The binder covers a largely helical, highly charged surface of UPF0147 protein KGY66_07345, from a Thermoplasmatota archaeon. It is an antibody Fv whose heavy chain meets an acidic helix and the adjoining loop, while its light chain reaches a helix bearing both lysines and acids. All structures and outcomes here are computed predictions, not measurements.

Target: MTDVDEKLKDVCKLMDEIKEDNSIPRNIREGADECNELLLESNDELDVRIASSIFKLQDLADDPNIPLHGRTLIWNVISKLESIKEEESS

Starting design: VH: EVQLQQSGPELVKPGASVKMSCKASGYTFTGFNMHWVKQKPGQGLEWIGYINPSNGDTKYNEKFKGKATLTSDKSSSTAYMELSSLTSEDSAVYYCARGKAFKYWGQGTLVTVSA VL: DIVMTQSPATLSVTPGDRVSLSCRASQSVGIFVHWYRQKSHESPRLLIKYADLRQSGIPSRFSGSGSGSDFTLSINSVEPEDVGVYYCQNTKELPRTFGSGTKLEIK

Folding the sequences together gives this model.
Amino acid sequence: MTDVDEKLKDVCKLMDEIKEDNSIPRNIREGADECNELLLESNDELDVRIASSIFKLQDLADDPNIPLHGRTLIWNVISKLESIKEEESS
Amino acid sequence: EVQLQQSGPELVKPGASVKMSCKASGYTFTGFNMHWVKQKPGQGLEWIGYINPSNGDTKYNEKFKGKATLTSDKSSSTAYMELSSLTSEDSAVYYCARGKAFKYWGQGTLVTVSA
Amino acid sequence: DIVMTQSPATLSVTPGDRVSLSCRASQSVGIFVHWYRQKSHESPRLLIKYADLRQSGIPSRFSGSGSGSDFTLSINSVEPEDVGVYYCQNTKELPRTFGSGTKLEIK
């Protein structure tokens, strides 16, 4: 339980790189902040929090205005979230 | 834009009850727990409890069981706290706050219990 | 109940000073500690969540550290606007207890 929350916190630190990168459009940076809130603050179960965040992140990655390095960061975050989801379901 | 708008100040007599509200906007109301916090004048912060608006589940600080009752209304995105059997010890500002770490706070509701 | 002990109770400083505010839990709370500042006649404001995650809009001079039972909020160059009462909070377990606060004031 607490180990999972540390993993989620580490993912949120990675998302802070998106939030603080001015070369990434503002709506995408705000979307990343919303994902941080879904992961850490929502009252939903872990699997729902992860799924909702991945869905939101995929939507952000498909935004035509996202630069390549921003899209790469988002997919890295998604990959880490998928890993956490698989690890906690075994 | 997340906002928590609390109801106005209350001046009440000992032994009475008061019910205050916290109207939420700018987010999905049922997605986050709503917490309540007491602060007596010039003193620190005291956690009262929370409600999960999606299912109505509540958790209370044992100190406030029997004193505070938490409810919510999904249709109006409003959380409520009722304080019963008021005494001078209940005179305080009461805040609502959202989440597990309280990023968003209401402006506070002043309750004054005066004989 | 987990008791959150803050020290010092009052901290009087000169602008530009580096300061550290201490928060100690009576038992391990992992990373489940959050820091707030409350200015006079205002609601508390979340500064740091989960020990070290600084919130949007909080100046970079604020930082948090610690895990387990000993936590620190640091301000690396105090400004006059930083006056207020700082609270730490446990959210590892119920009740979600707050520390008694550290009042930061300018000489």
């Amino acid at each position: 339980m607490t180990d999972v929350d540390e993993k989620l916190k580490d993912v949120c630190k990675l998302m802070d790189e998106i939030k603080e990168d001015n070369s990434i459009p503002r709506n995408i940076r705000e979307g990343a902040d919303e994902c941080n809130e879904l992961l850490l603050e929502s009252n939903d179960e872990l699997d729902v929090r992860i799924a909702s965040s991945i869905f939101k992140l995929q939507d952000l990655a498909d935004d035509p205005n996202i630069p390549l390095h921003g899209r790469t960061l988002i997919w890295n975050v998604i990959s880490k979230l998928e890993s956490i989801k698989e690890e906690e379901s075994s | 834009e997340v906002q928590l708008q609390q109801s106005g100040p209350e001046l009440v007599k000992p032994g009475a009850s008061v019910k205050m509200s916290c109207k939420a906007s700018g987010y999905t109301f049922t997605g986050f727990n709503m917490h309540w916090v007491k602060q007596k004048p010039g003193q620190g912060l005291e956690w009262i409890g929370y409600i999960n608006p999606s299912n109505g589940d509540t958790k209370y600080n044992e100190k406030f069981k029997g004193k505070a009752t938490l409810t919510s209304d999904k249709s109006s995105s409003t959380a409520y706290m009722e304080l019963s059997s008021l005494t001078s010890e209940d005179s305080a500002v009461y805040y609502c706050a959202r989440g597990k770490a309280f990023k968003y706070w209401g402006q506070g509701t002043l309750v004054t219990v005066s004989a | 109940d987990i008791v959150m002990t803050q020290s010092p109770a009052t901290l009087s400083v000169t602008p530009g000073d580096r300061v550290s505010l201490s928060c100690r839990a009576s038992q391990s709370v992992g990373i489940f500690v959050h820091w707030y500042r409350q200015k006079s006649h205002e609601s508390p404001r979340l500064l740091i969540k989960y020990a070290d995650l600084r919130q949007s809009g909080i100046p970079s001079r604020f930082s948090g550290s610690g895990s387990g039972s000993d936590f620190t909020l640091s301000i690396n160059s105090v400004e006059p606007e930083d006056v207020g009462v700082y609270y730490c909070q446990n959210t590892k377990e119920l009740p979600r207890t707050f520390g008694s606060g550290t009042k930061l004031e300018i000489k």

Numbering is sequential along each chain, not an antibody scheme. Binder residues are marked heavy or light; unmarked residues are the target's. Each mutant is made from and compared with the parent, the best design so far.

Problem: The heavy N52L mutant and the parent are predicted to bind about equally. True or false?

Solution: False; predicted binding is worse. In CDR-H2, heavy N52 hydrogen-bonds to N43 in the target's loop. Leucine cannot, and the backbone bond between heavy T30 and N43 also disappears, suggesting this spot needs a polar side chain.

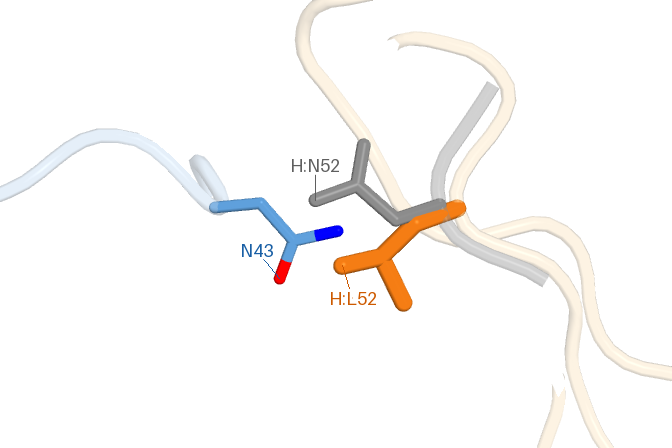
Heavy N52L beside N43, with the old side chain gray, the new one orange and the target's residues blue. These views use one predicted model apiece and draw its polar contacts as dashes; the text follows the consensus of the predictions, so the two can differ.

Problem: What is the expected affinity change for heavy T30Q + light F32S + light D52Y + light L53D?

Solution: A large predicted decrease. Light Y52 gives up salt bridges to K9 and K13, and light S32 leaves D5. Light D53 pairs with K9 but lies near the like-charged D16, while heavy Q30 keeps the backbone bond to N43. Poorer charge matching is plausible, though no swap is isolated.

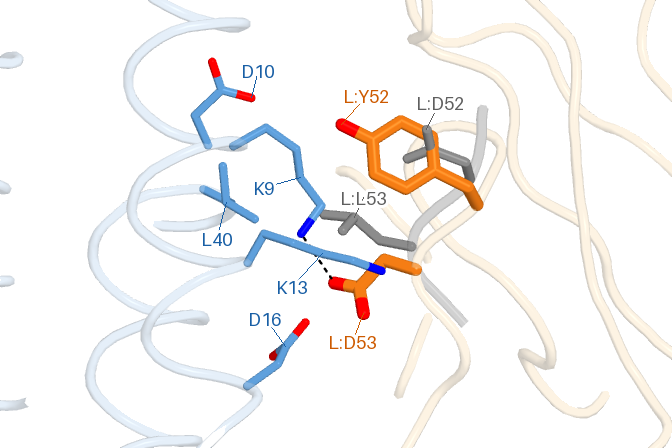
Light L53D + light D52Y near K9, K13 and D16.

Problem: Would you expect heavy N52D to help engage the target?

Solution: No, modelled engagement is about the same, and the parent stays. Aspartate keeps the hydrogen bond to N43 that leucine lost, supporting the idea that this bond matters.

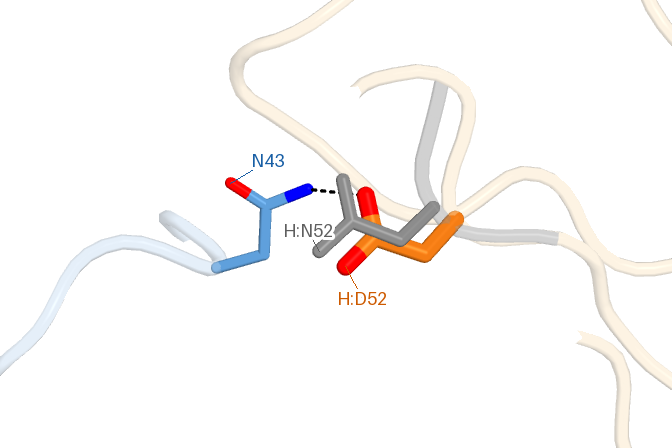
Heavy N52D beside N43.

Problem: What does heavy P53F do to the modelled strength of the complex?

Solution: It greatly weakens it in the prediction. The proline only grazes N43, yet with phenylalanine both heavy T30 and heavy N52 lose their bonds to that residue. The bulky ring may distort the surrounding loops.

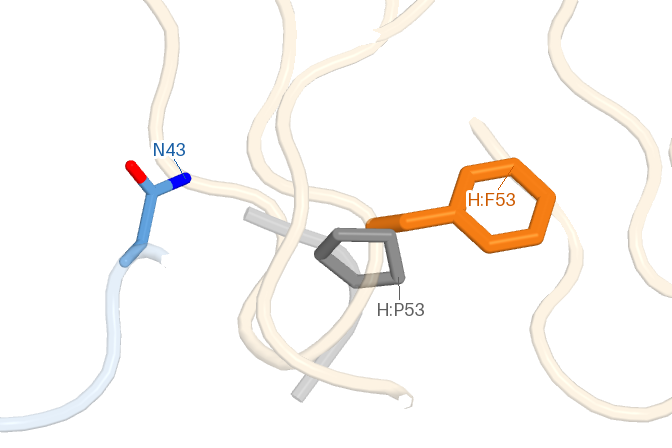
Heavy P53F near N43.

Problem: True or false: light D52E + light R54Y changes predicted binding very little.

Solution: False; predicted binding deteriorates. Light E52 still bridges K9 and K13, and light Y54 adds a backbone bond with K19. However, the backbone bonds linking light Y50 to K9 and heavy K100 to S42 vanish, perhaps because the fit shifts.

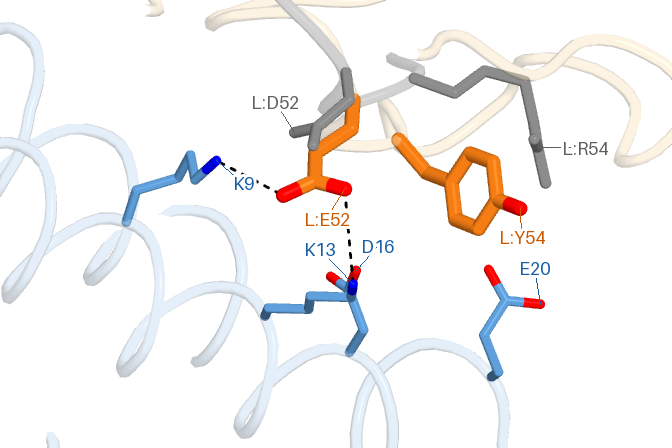
Light D52E + light R54Y with K9, K13, D16 and E20.

Problem: The light K49R mutant should bind about as well as the parent. True or false?

Solution: True, as modelled, so the parent stays. This framework position loses its hydrogen bond to N36 and salt bridge to E41, and the arginine approaches the positive K19. A new bond from light Y50 to E41 may compensate.

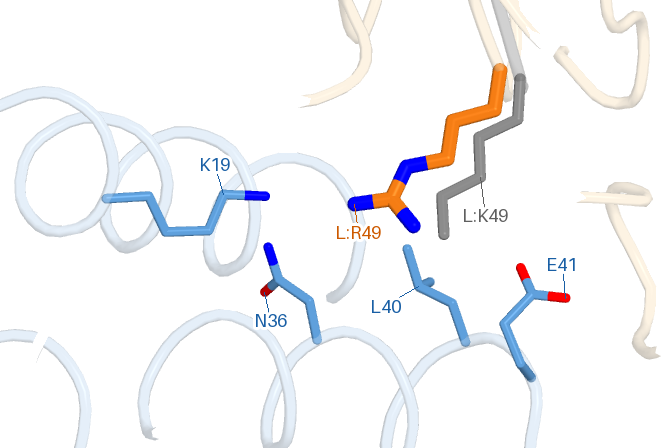
Light K49R among K19, N36 and E41.

Problem: What affinity change is expected for light Y50N?

Solution: None to speak of is predicted, and the swap is dropped. Asparagine keeps the backbone bond with K9 but loses the tyrosine's packing and hydrogen bond with L40, which therefore seem dispensable.

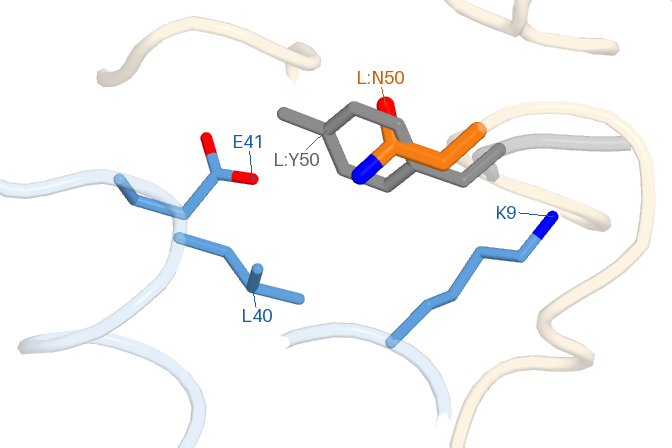
Light Y50N with K9, L40 and E41.

Problem: Would you expect heavy F32Q + light F32M + light Y50F + light L53H to aid engagement?

Solution: No, it is predicted to hinder it severely. Heavy Q32 loses contact with S42, and light F50 lacks the hydroxyl for bonding to L40. Light M32 still touches D5, while light H53 adds contacts with C12 and D16. These mixed changes single out no culprit.

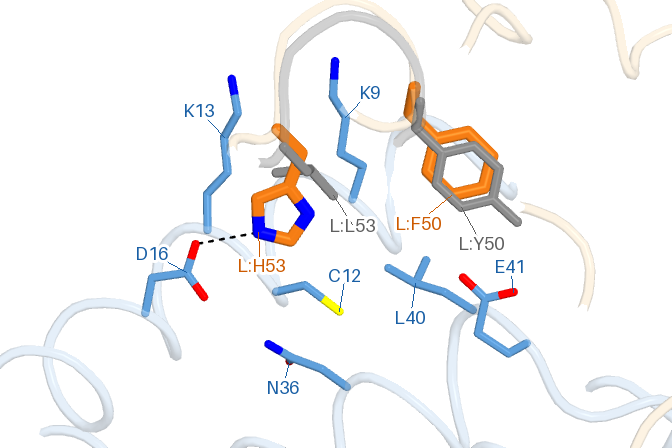
Light L53H + light Y50F near K9, C12, D16 and L40.

Problem: What does heavy A101S + light V33L do to the computed strength of the complex?

Solution: It strengthens the modelled complex, and this mutant becomes the parent. In CDR-H3, heavy S101 keeps the backbone bond to E41 and adds a hydrogen bond through its small hydroxyl, a good partner for glutamate. Light L33 makes no lasting contact, so serine is the likelier, though unproven, cause.

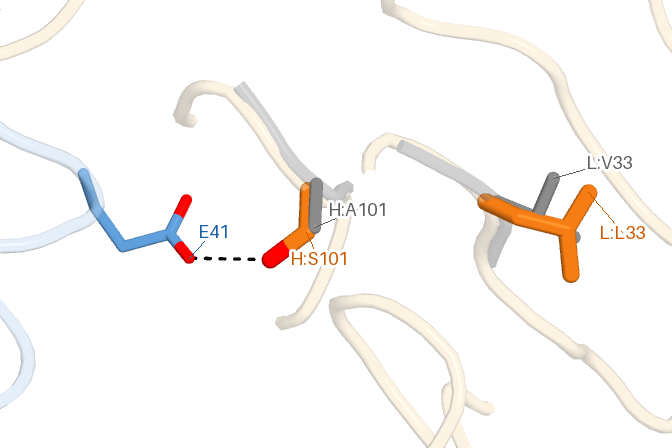
Heavy A101S + light V33L, shown with E41.

Problem: True or false: heavy K103R barely changes predicted binding.

Solution: False; predicted binding improves, and the swap is kept. Arginine bridges D33 and E37 just as lysine did, but its broad charged group may span them better. Light K49 also gains a salt bridge to E37, while heavy Y104 loses its hydrogen bond there.

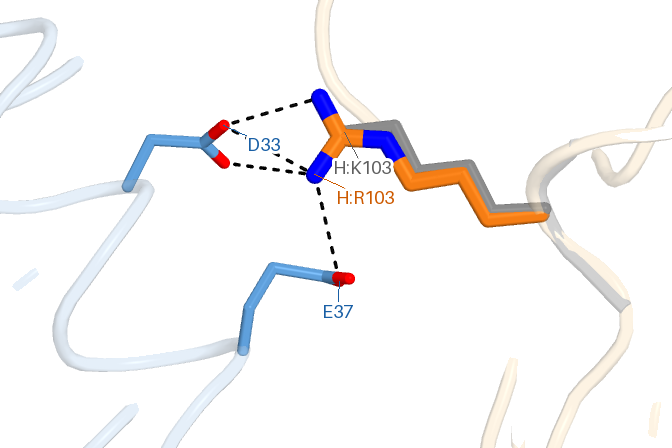
Heavy K103R with D33 and E37.

Problem: The heavy G31L mutant and the parent have similar predicted affinity. True or false?

Solution: True; the predictions are alike, and the parent stays. This CDR-H1 position bonds to S42 and N43 through its backbone, which leucine can do too.

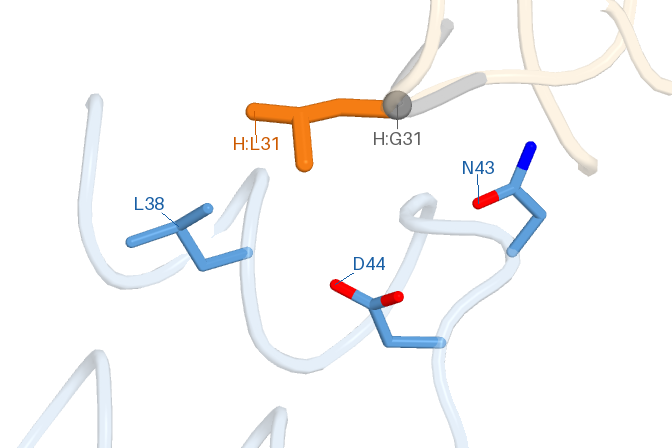
Heavy G31L near L38, N43 and D44.

Problem: What is the expected affinity change for heavy N33D + heavy P53L + heavy K100R + light F32S?

Solution: Essentially none is predicted, and the swaps are dropped. Heavy D33 still bonds to N43, heavy L53 brushes it as proline did, and heavy R100 reproduces the lysine's contacts with E41 and S42. Light S32 loses most of the packing against D5, at no evident net cost.

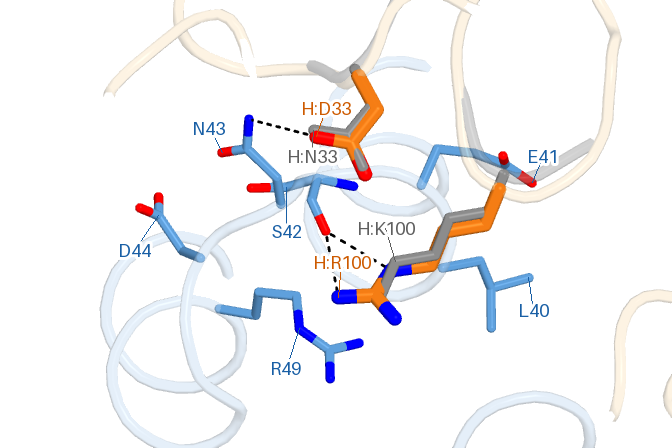
Heavy K100R + heavy N33D around E41, S42, N43 and R49.

Problem: Would you expect heavy G99N + heavy K100N + light K49F + light L53Q to help engagement?

Solution: No, predicted engagement is far worse. The mutant cannot be placed reliably on the target, so its contacts are unknown. In the parent, heavy K100 lies against E41 and light K49 bridges E37 and E41; removing both positive charges may undermine the match to this acidic helix.

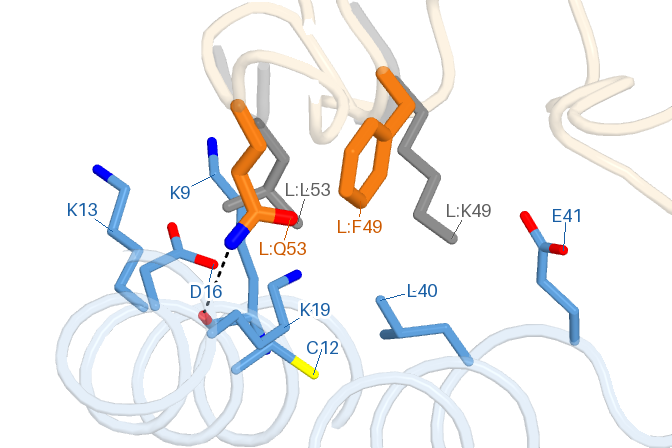
Light L53Q + light K49F with K9, K13 and E41.

Problem: What does heavy G31L + heavy M34I + light F32R + light K92D do to the modelled strength of the complex?

Solution: It strengthens it in the prediction, and all four swaps enter the parent. In CDR-L1, light R32 replaces packing against D5 with salt bridges to D3 and D5, the most suggestive change, though not isolated here. Heavy L31 keeps its backbone bonds, and heavy I34 and light D92 make no stable target contact.

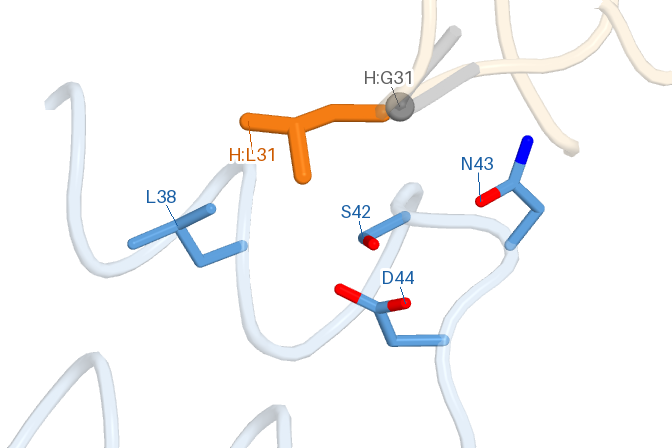
Heavy G31L beside L38, S42, N43 and D44.

Problem: True or false: heavy T30R + heavy S101Y + heavy Y104S + light L53I changes computed binding very little.

Solution: False; computed binding deteriorates sharply. Heavy Y101 presses against L40 and E41 and still bonds to the latter, but heavy K100 loses its backbone bond to E41 and light K49 loses its salt bridges. Heavy R30 keeps N43, heavy S104 loses marginal contacts, and light I53 adds C12. Crowding around E41 is one possible explanation.

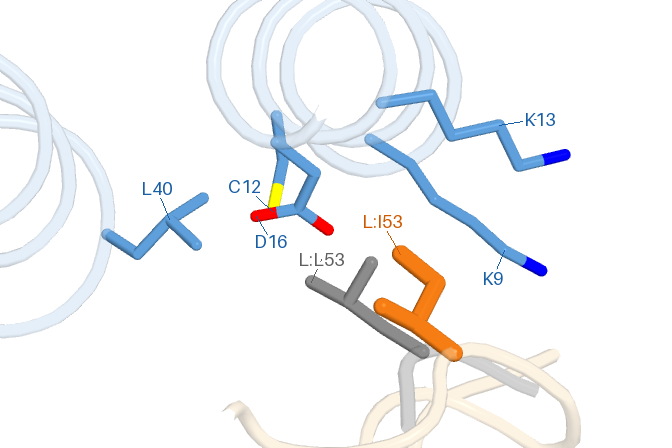
Light L53I near K9, C12 and K13.

Problem: The heavy K100M + light L53I mutant is predicted to bind much like the parent. True or false?

Solution: False; predicted binding is far worse. Methionine keeps the contacts with E41 and removes a like charge near R49, but light I53 loses K13 and light K49 loses its bridge to E37. Either the missing positive charge or isoleucine's different branching could be responsible.

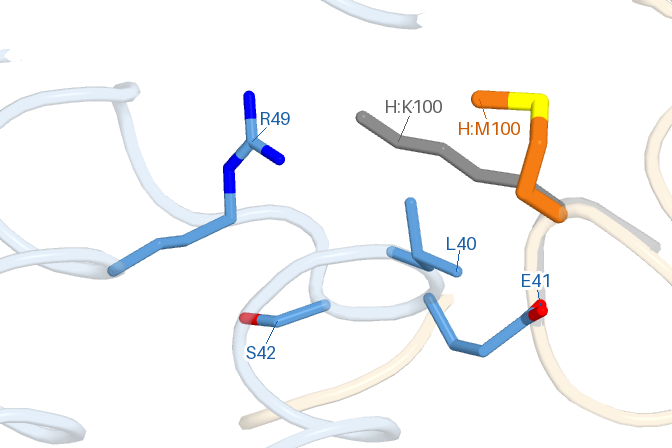
Heavy K100M with L40, E41, S42 and R49.

Problem: What affinity change is expected for heavy I34M?

Solution: No notable change is predicted, and the parent keeps isoleucine. Neither residue holds a target contact, so heavy M34I probably contributed little to the earlier gain.

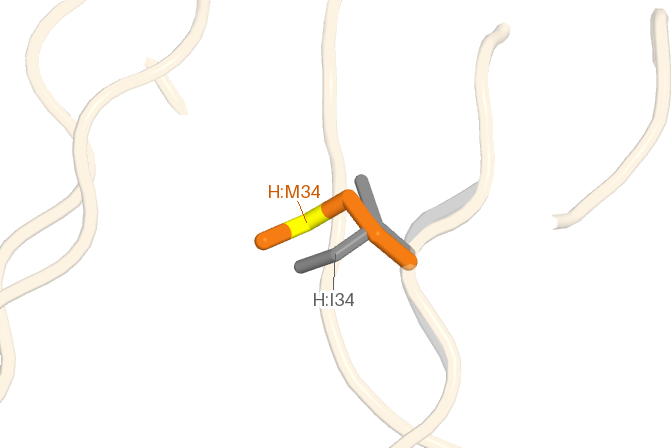
Heavy I34M, with no target residue close enough to draw.

Problem: Would you expect heavy I34M + light R32N to help engage the target?

Solution: No, it is predicted to hinder engagement. Light N32 only skims D5, and the salt bridges to D3 and D5 are gone. Since heavy I34M alone is neutral, the loss points to the arginine and its charge pairing.

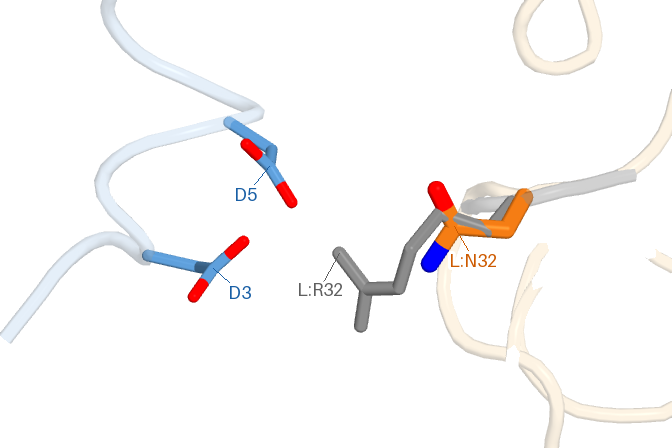
Light R32N beside D3 and D5.

The best design carries heavy G31L + M34I + A101S + K103R and light F32R + V33L + K92D. It is predicted to bind far better than the start, with a confidently modelled interface.

Final design: VH: EVQLQQSGPELVKPGASVKMSCKASGYTFTLFNIHWVKQKPGQGLEWIGYINPSNGDTKYNEKFKGKATLTSDKSSSTAYMELSSLTSEDSAVYYCARGKSFRYWGQGTLVTVSA VL: DIVMTQSPATLSVTPGDRVSLSCRASQSVGIRLHWYRQKSHESPRLLIKYADLRQSGIPSRFSGSGSGSDFTLSINSVEPEDVGVYYCQNTDELPRTFGSGTKLEIK

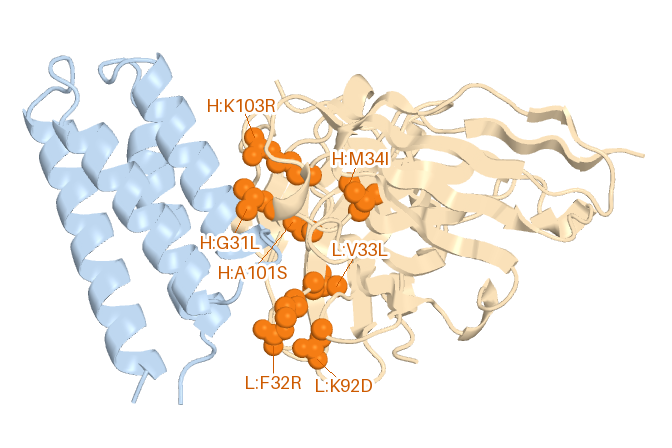
The final complex, with the target pale blue, the binder pale orange and side chains that differ from the start as orange spheres.

The predictions favor matching charge patch by patch: arginine at light 32 for D3 and D5, arginine at heavy 103 for D33 and E37, and aspartate at light 52 for K9 and K13. Heavy R98 and light K49 add salt bridges along the acidic helix. Near E41, they favor a small hydrogen-bonding residue at heavy 101 and lysine or arginine at heavy 100, and against K9 and K13, leucine at light 53, although these three preferences rest on combined swaps. N43 is best served by the backbone of heavy 30 and 31 and by asparagine or aspartate at heavy 33 and 52.

The predictions disfavor a nonpolar residue at heavy 52, an aromatic ring at heavy 53, and losing the arginine at light 32. With less certainty, they also argue against bulk at heavy 101, an uncharged heavy 100, and replacing light D52 or light L53.